# Redesigning a minibinder for a Crinalium epipsammum response regulator receiver protein

Target, the response regulator receiver protein: MCETSRKKWLLEKLTALIEQKPLEKILIIDDDPTARYLLKTLLLNKGHTIVEATSGEEGIRKVYEEKPQLIFLDIVMPNLNGFQVIEYLKSDPATKDIPVVINTSKILEQSEKEYLESRALTIIAKYYSSTDMMNNIIDETLRKVCL

Starting binder: PPTPEERAENQAILRLMRRARRMLRRMAARHRRQGASGEEREQLARMTRQYRYLLRIAIASEELPEEIRRQLRALQ

Structure prediction before any mutation:
């Protein structure tokens, strides 16, 4: 967990920008193009580099290729679903420390929620969030990981 | 009243924001004079969006004195 004051956070980000360090990459794994577009738009307005994956398989591949600092992961995907993706990522020392945010419309049973909460940074319910609420949740999430 | 350390932080934020702005302006001018690849244009666009976001956050930060925030608003 990252606990940095707003002023120190600004100094770090400005220094990185001036030094032209690569911008932090955020990966979105979701097979629904509308969902990816909405989330991407919210994140782009904050100046992050966005990488998209349209399947669980592509998502895992891009984790290794792009080495993102944060992953947004949907649960409901054909073939390799979000439960399988997060289990895979958390089982590999090379990827287990990358924060994962579950961003899904699936109504989770209690056992599913407990499983995900033990592995993910947070769970965002697409269905219940307005654009303003989603933006606030994303801002808080980014702050937790110093992004 | 702010401590000396707090004043130094406030001034550092303003100084770095101005420096970043100048850097981005010089990069944009270079692209106009010499042209730029698609990758170079995308990089400048991403850096410019990051700068604008950081500037917006700084202007809204209650931790910064109004004098500093007024000077930051002038960079918009």
């Amino acid at each position: 967990m990252c606990e940095t004051s707003r002023k120190k956070w600004l100094l770090e980000k400005l220094t990185a920008l001036i030094e032209q360090k690569p911008l932090e990459k955020i990966l979105i794994i979701d097979d629904d193009p509308t969902a990816r577009y909405l989330l991407k738009t919210l994140l782009l307005n904050k100046g992050h580099t966005i990488v998209e994956a349209t399947s669980g398989e592509e998502g895992i591949r891009k984790v290794y290729e792009e080495k993102p600092q944060l992953i947004f992961l949907d649960i409901v995907m054909p073939n390799l679903n979000g439960f399988q993706v997060i289990e895979y990522l958390k089982s590999d020392p090379a990827t287990k420390d990358i924060p994962v945010v579950i961003n899904t419309s699936k109504i989770l049973e209690q056992s599913e929620k407990e499983y995900l909460e033990s592995r993910a940074l947070t769970i965002i319910a697409k269905y219940y969030s307005s654009t303003d609420m989603m933006n606030n949740i994303i801002d808080e999430t980014l702050r937790k990981v110093c992004l | 009243p702010p401590t000396p350390e707090e004043r130094a932080e406030n001034q550092a934020i303003l100084r770095l924001m101005r420096r970043a702005r100048r850097m981005l302006r010089r990069m944009a001018a270079r692209h106009r004079r010499q042209g730029a690849s698609g990758e170079e244009r995308e990089q400048l666009a991403r850096m410019t969006r990051q700068y604008r976001y950081l500037l917006r956050i700084a202007i809204a930060s209650e931790e910064l004195p109004e004098e500093i925030r007024r000077q930051l608003r002038a960079l918009q």

All structures here, and the effect of every substitution, are computed predictions rather than measurements.

## S61P

Q: Binder S61 sits in a loop and only grazes target R6. What happens when it becomes proline?

A: Predicted affinity is about the same, so the starting design remains the incumbent, the best design so far. The proline has no steady target contact, and nearby binder E63 trades its hydrogen bond to the backbone of target K7 for contact with target R6. The serine probably contributes little.

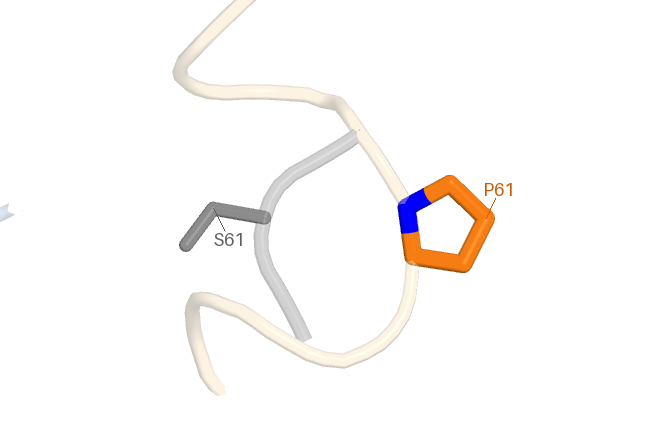
S61P, with the old binder overlaid on the new pose and no target residue near enough to draw; close-ups show old side chains in gray, new ones in orange and target residues in blue. Dashes in these pictures mark polar contacts in a single prediction; the text follows the consensus of the predictions, so the two can differ.

## R19K

Q: On the binder's first helix, R19 rests against target I18. How does lysine compare?

A: There is no real change in predicted affinity, and the incumbent stays. Lysine meets the same isoleucine, plausibly because both side chains offer a hydrocarbon stem beneath their positive charge.

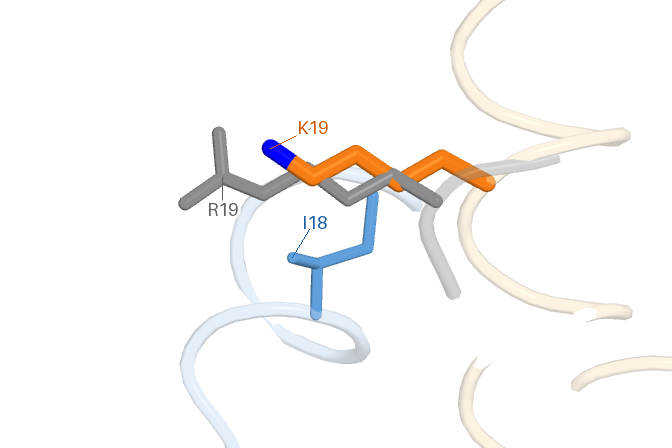
R19K beside target I18.

## Y53Q

Q: Binder Y53, on the second helix, lies against target K46. What if glutamine replaces the aromatic residue?

A: The variant matches the incumbent in predicted affinity and is not kept. Glutamine finds no lasting partner, and the pose shifts. Binder R30 forms a salt bridge with target E24, while binder L54 and I57 lose touch with target L10. Gains and losses may cancel.

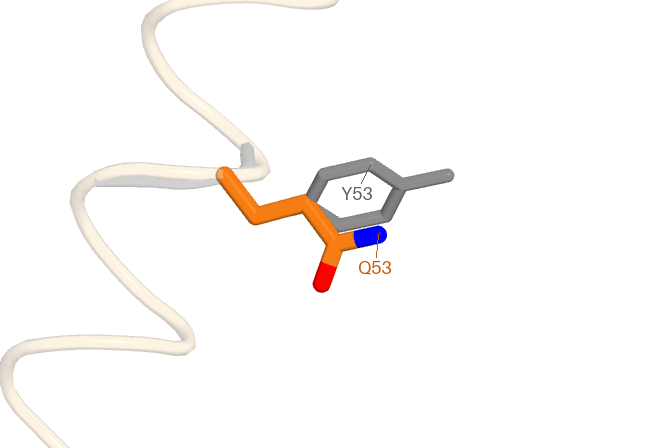
Y53Q, with the old binder overlaid on the new pose and no target residue close enough to show.

## L16K

Q: Binder L16, in the first helix, touches the hydrophobic target residues L14 and I18. What does a lysine do here?

A: Predicted affinity holds steady, so leucine stays. Lysine keeps both contacts, reaches target L11 and hydrogen bonds to target T15. Its long stem apparently stands in for leucine, while the new bond may only repay the cost of drawing a charge partly out of water.

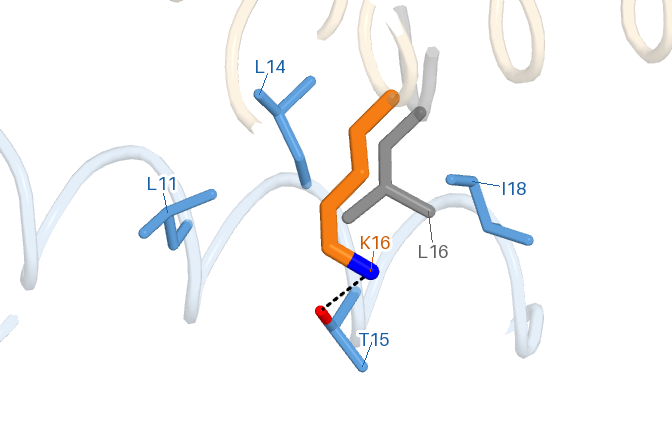
L16K among target L11, L14, T15 and I18.

## E63P

Q: The binder's loop residue E63 leans on target K7 and hydrogen bonds to its backbone. How does proline fare?

A: It makes little difference to predicted affinity and is not adopted. Proline only brushes target K7, which also loses its salt bridge with binder E9 and its contact with binder L64. Those interactions seem dispensable in this variant.

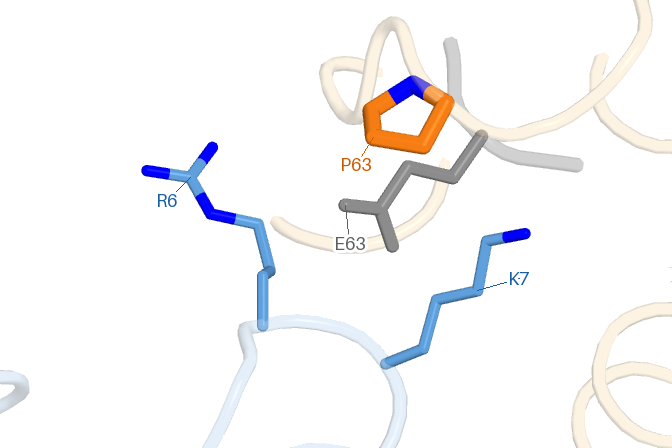
E63P near target R6 and K7.

## Q50L

Q: Binder Q50, on the second helix, makes only glancing contact with target K13, L17, L23, K46 and G47. What comes of putting leucine there?

A: Predicted affinity is higher, and this variant becomes the incumbent. Leucine settles against target L17 and G47, although binder Y51 loses its contact with target L17. The likely reason is that a nonpolar side chain suits this partly hydrophobic spot better than an amide, which needs hydrogen bond partners when buried.

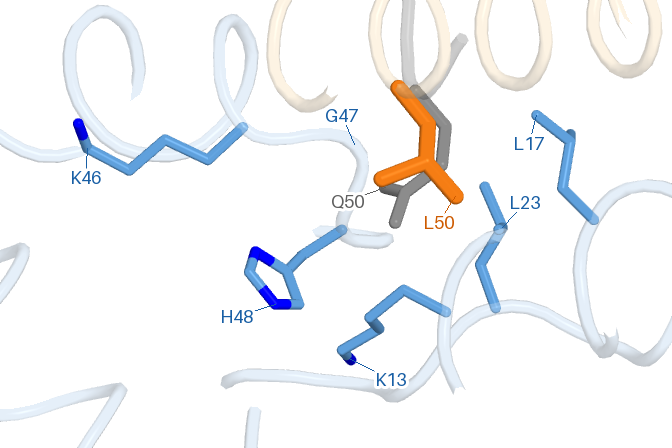
Q50L with target K13, L17, L23, K46, G47 and H48.

## A12E

Q: In the binder's first helix, A12 just reaches target L11. Does a longer, charged glutamate change anything?

A: Predicted affinity is essentially unchanged, and the Q50L design remains the incumbent. Glutamate makes fuller contact with target L11, but an acidic side chain probably gains little from lying beside a leucine.

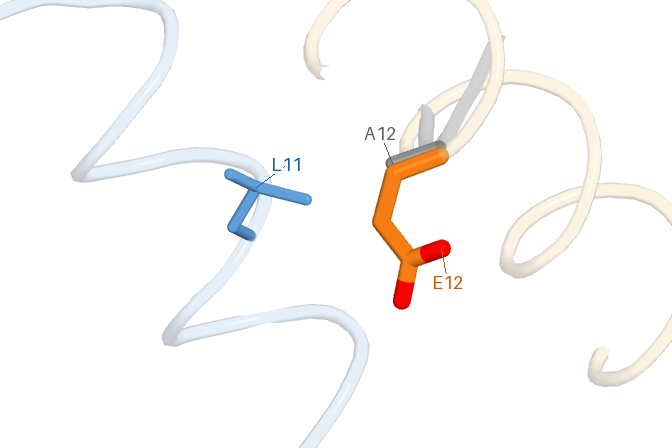
A12E next to target L11.

## M17F

Q: Binder M17 meets target L14 from the first helix. What is the effect of phenylalanine?

A: The variant has higher predicted affinity, so M17F joins Q50L in the incumbent. The ring still meets target L14. Elsewhere, binder L16 gains target L11, binder E63 gains contact and a backbone hydrogen bond with target R6, and binder I57 loses target L10. A broad, rigid ring may fill the space better than flexible methionine and subtly reseat the binder.

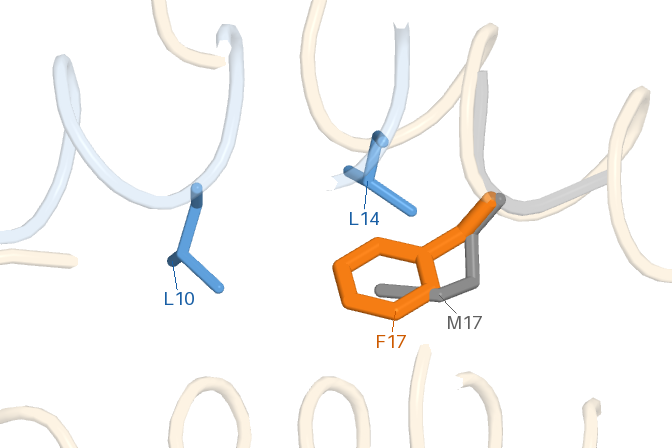
M17F with target L10 and L14.

## S61E

Q: Back in the binder's loop, S61 lies at the edge of target R6. What if glutamate brings a negative charge toward that arginine?

A: Predicted affinity stays level, and serine is retained. Glutamate touches target R6 without forming a salt bridge, while binder E63 loses its hydrogen bonds to the backbone of target R6 and K7. One loop contact seems simply to replace others.

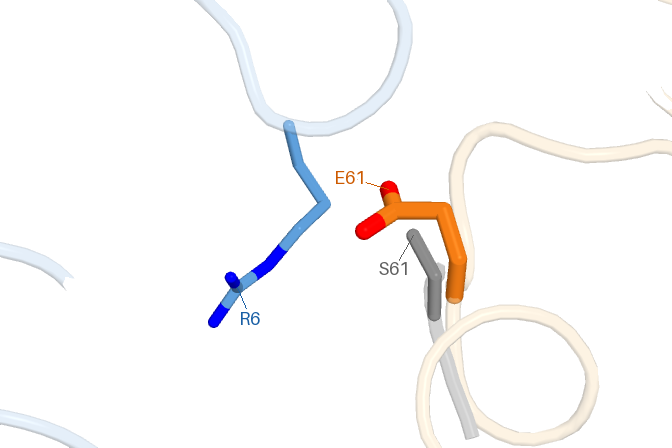
S61E beside target R6.

## L64Y

Q: Binder L64, another loop residue, sits against target K7. How does the design respond to tyrosine?

A: Predicted affinity is much lower, and the variant is dropped. Tyrosine touches target K7 and L10, but the binder's first helix rearranges its contacts: E9 loses its salt bridge to target K7, and I13 leaves that lysine for target L10 and L14. The bulkier ring may be crowding this end of the interface.

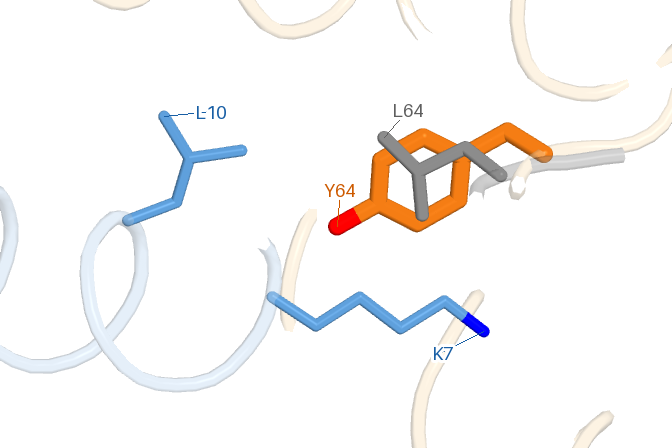
L64Y with target K7 and L10.

## L54I

Q: From the second helix, binder L54 nestles among target W9, L10, K13 and L14. Does its isomer, isoleucine, behave differently?

A: The two are about equal in predicted affinity, so the incumbent stands. Isoleucine keeps these neighbors except target L10, which binder I13 picks up. Hydrophobic character and size may matter more here than where the side chain branches.

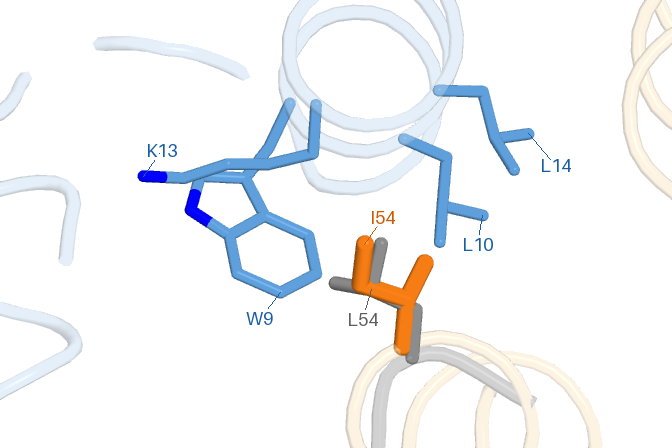
L54I among target W9, L10, K13 and L14.

## Y53N

Q: In the incumbent, binder Y53 contacts target K46 and D139, with a hydrogen bond to the aspartate. What happens with the smaller asparagine?

A: Predicted affinity hardly moves, and the substitution is not carried forward. Asparagine still touches target K46 but no longer reaches target D139, suggesting that the tyrosine's hydrogen bond adds little.

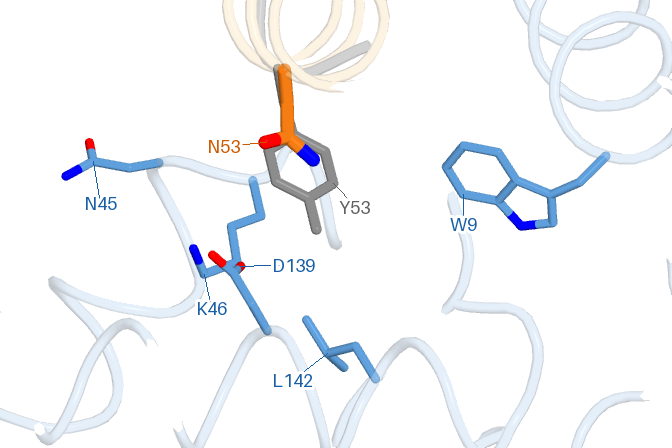
Y53N with target W9, N45, K46, D139 and L142.

## I13F

Q: Binder I13, on the first helix, lies against target K7 and L11. What does phenylalanine do in its place?

A: It lowers predicted affinity, so isoleucine stays. The ring contacts target L10 instead of the original partners, and binder E9 loses its packing against target K7 and L11. The ring is probably a poor match for the space that isoleucine occupies.

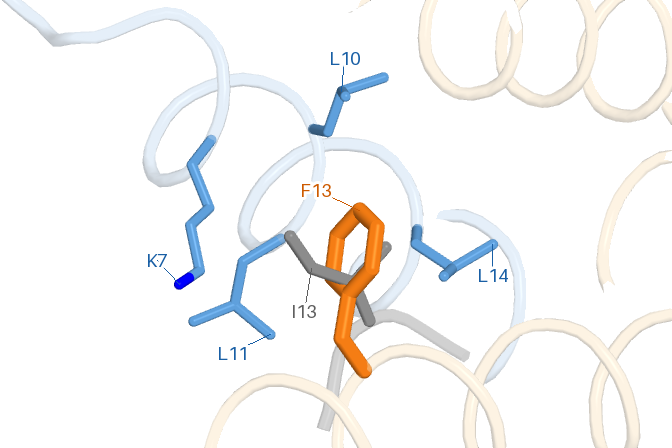
I13F with target K7, L10, L11 and L14.

## A58L

Q: On the binder's second helix, the methyl group of A58 touches target L10. What about a larger hydrophobic residue, leucine?

A: Predicted affinity is far lower, and the incumbent keeps its alanine. Leucine reaches only the same target L10, while binder E9 and L16 lose target L11 and binder E63 loses its hydrogen bond to the backbone of target R6. The helices likely approach so closely here that extra bulk acts as a wedge.

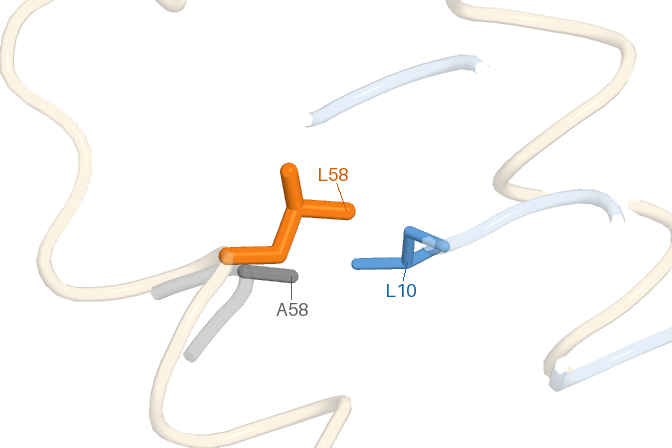
A58L against target L10.

## R56H

Q: Binder R56, in the second helix, holds its positive charge near the similarly charged target K46. Does a mostly neutral histidine make a difference?

A: Predicted affinity is much as before, so arginine remains. Histidine has no consistent target contact, and binder I57 loses target W9. Any repulsion from the arginine was probably mild, or its removal is offset by lost contacts.

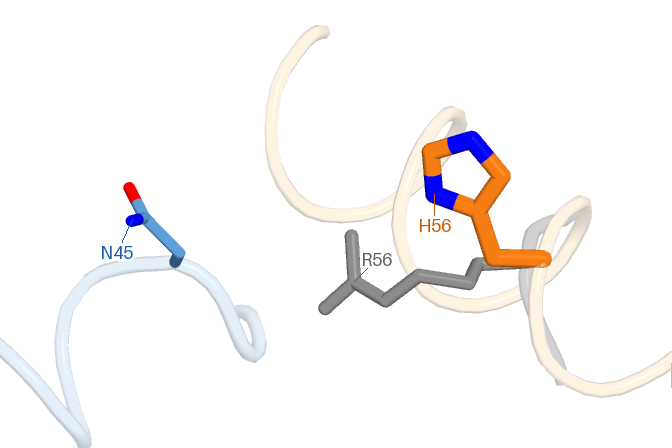
R56H near target N45.

## F17L

Q: Binder F17 now rests on target L14. How does leucine compare at this first-helix position?

A: With leucine, predicted affinity is lower, and phenylalanine is kept. The new side chain still touches target L14, but binder L16 loses target L11 and binder A20 loses target I18. Since methionine also trails phenylalanine, the ring's size or shape appears to matter beyond hydrophobicity alone.

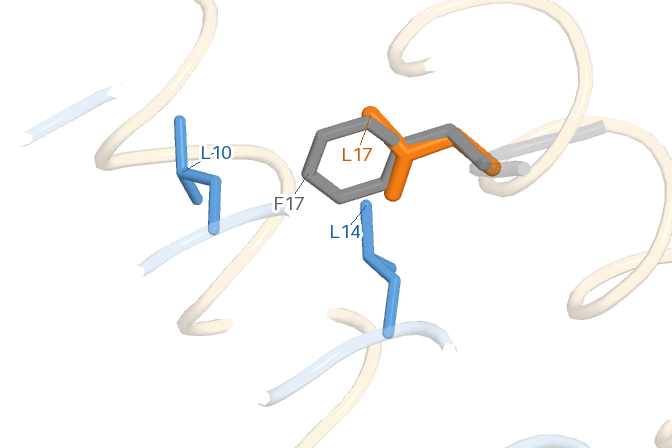
F17L with target L10 and L14.

## Y53R

Q: Binder Y53 still lies against target K46 and hydrogen bonds to target D139. What follows when it becomes arginine?

A: Predicted affinity comes out higher, and Y53R enters the incumbent alongside M17F and Q50L. Arginine keeps target K46, gives up target D139 and hydrogen bonds to the backbone of target L147, in a loop. Glutamine and asparagine made no difference here, so the gain plausibly comes from arginine's long reach to that backbone.

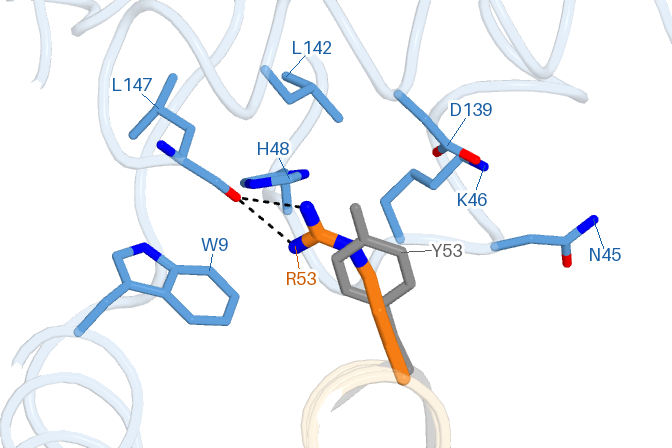
Y53R with target W9, N45, K46, H48, D139, L142 and L147.

## I57E

Q: Binder I57, on the second helix, contacts target R6 and W9. What does glutamate do beside these two?

A: The result is lower predicted affinity, and the incumbent is unchanged. Glutamate forms salt bridges with target R6 and R143 and still touches target W9. Those ion pairs probably fail to repay the cost of stripping water from the charge and losing isoleucine's hydrophobic surface.

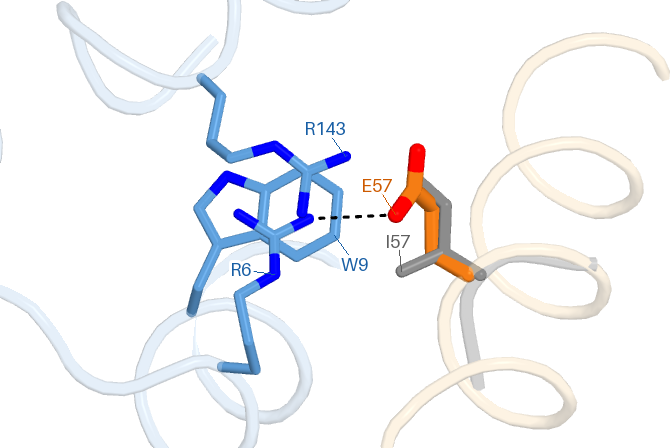
I57E with target R6, W9 and R143.

## The final design: M17F+Q50L+Y53R

The best design overall carries M17F+Q50L+Y53R. Its predicted affinity is much higher than the starting binder's, and its interface is modelled with confidence.

Final binder: PPTPEERAENQAILRLFRRARRMLRRMAARHRRQGASGEEREQLARMTRLYRRLLRIAIASEELPEEIRRQLRALQ

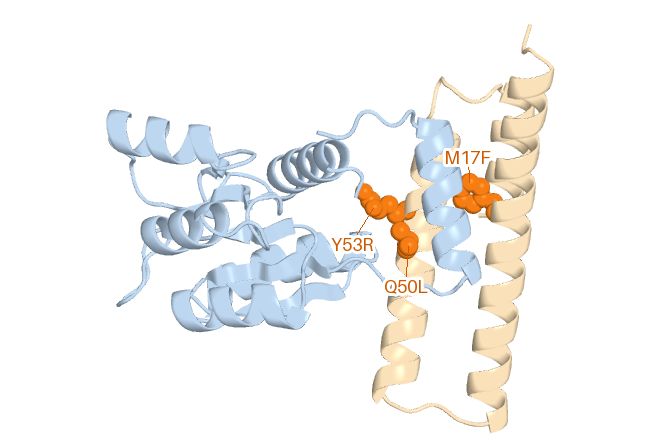
The whole final complex, with the target in pale blue, the binder in pale orange and the side chains of M17F+Q50L+Y53R as orange spheres.

## What this target wants from a binder

The predictions favor two binder helices covering the hydrophobic stretch formed by target W9, L10, L11, L14, L17 and I18. On the binder's first helix, they prefer isoleucine to phenylalanine at 13, but phenylalanine to methionine or leucine at 17. Binder positions 16 and 19 accept lysine, apparently for its hydrocarbon stem.

On the binder's second helix, they favor leucine at 50, a far-reaching arginine at 53, leucine or isoleucine at 54, hydrophobic isoleucine at 57 and small alanine at 58. Binder E9, N10, E63 and L64 gather around target K7, although proline is tolerated at 63. The substitutions tried at binder positions 12, 56 and 61 make little difference.

Above all, the predictions argue against extra bulk near target L10 from binder positions 58 and 64, and less strongly from 13. They also disfavor trading the hydrophobic side chain at binder position 57 for glutamate, even though it forms salt bridges.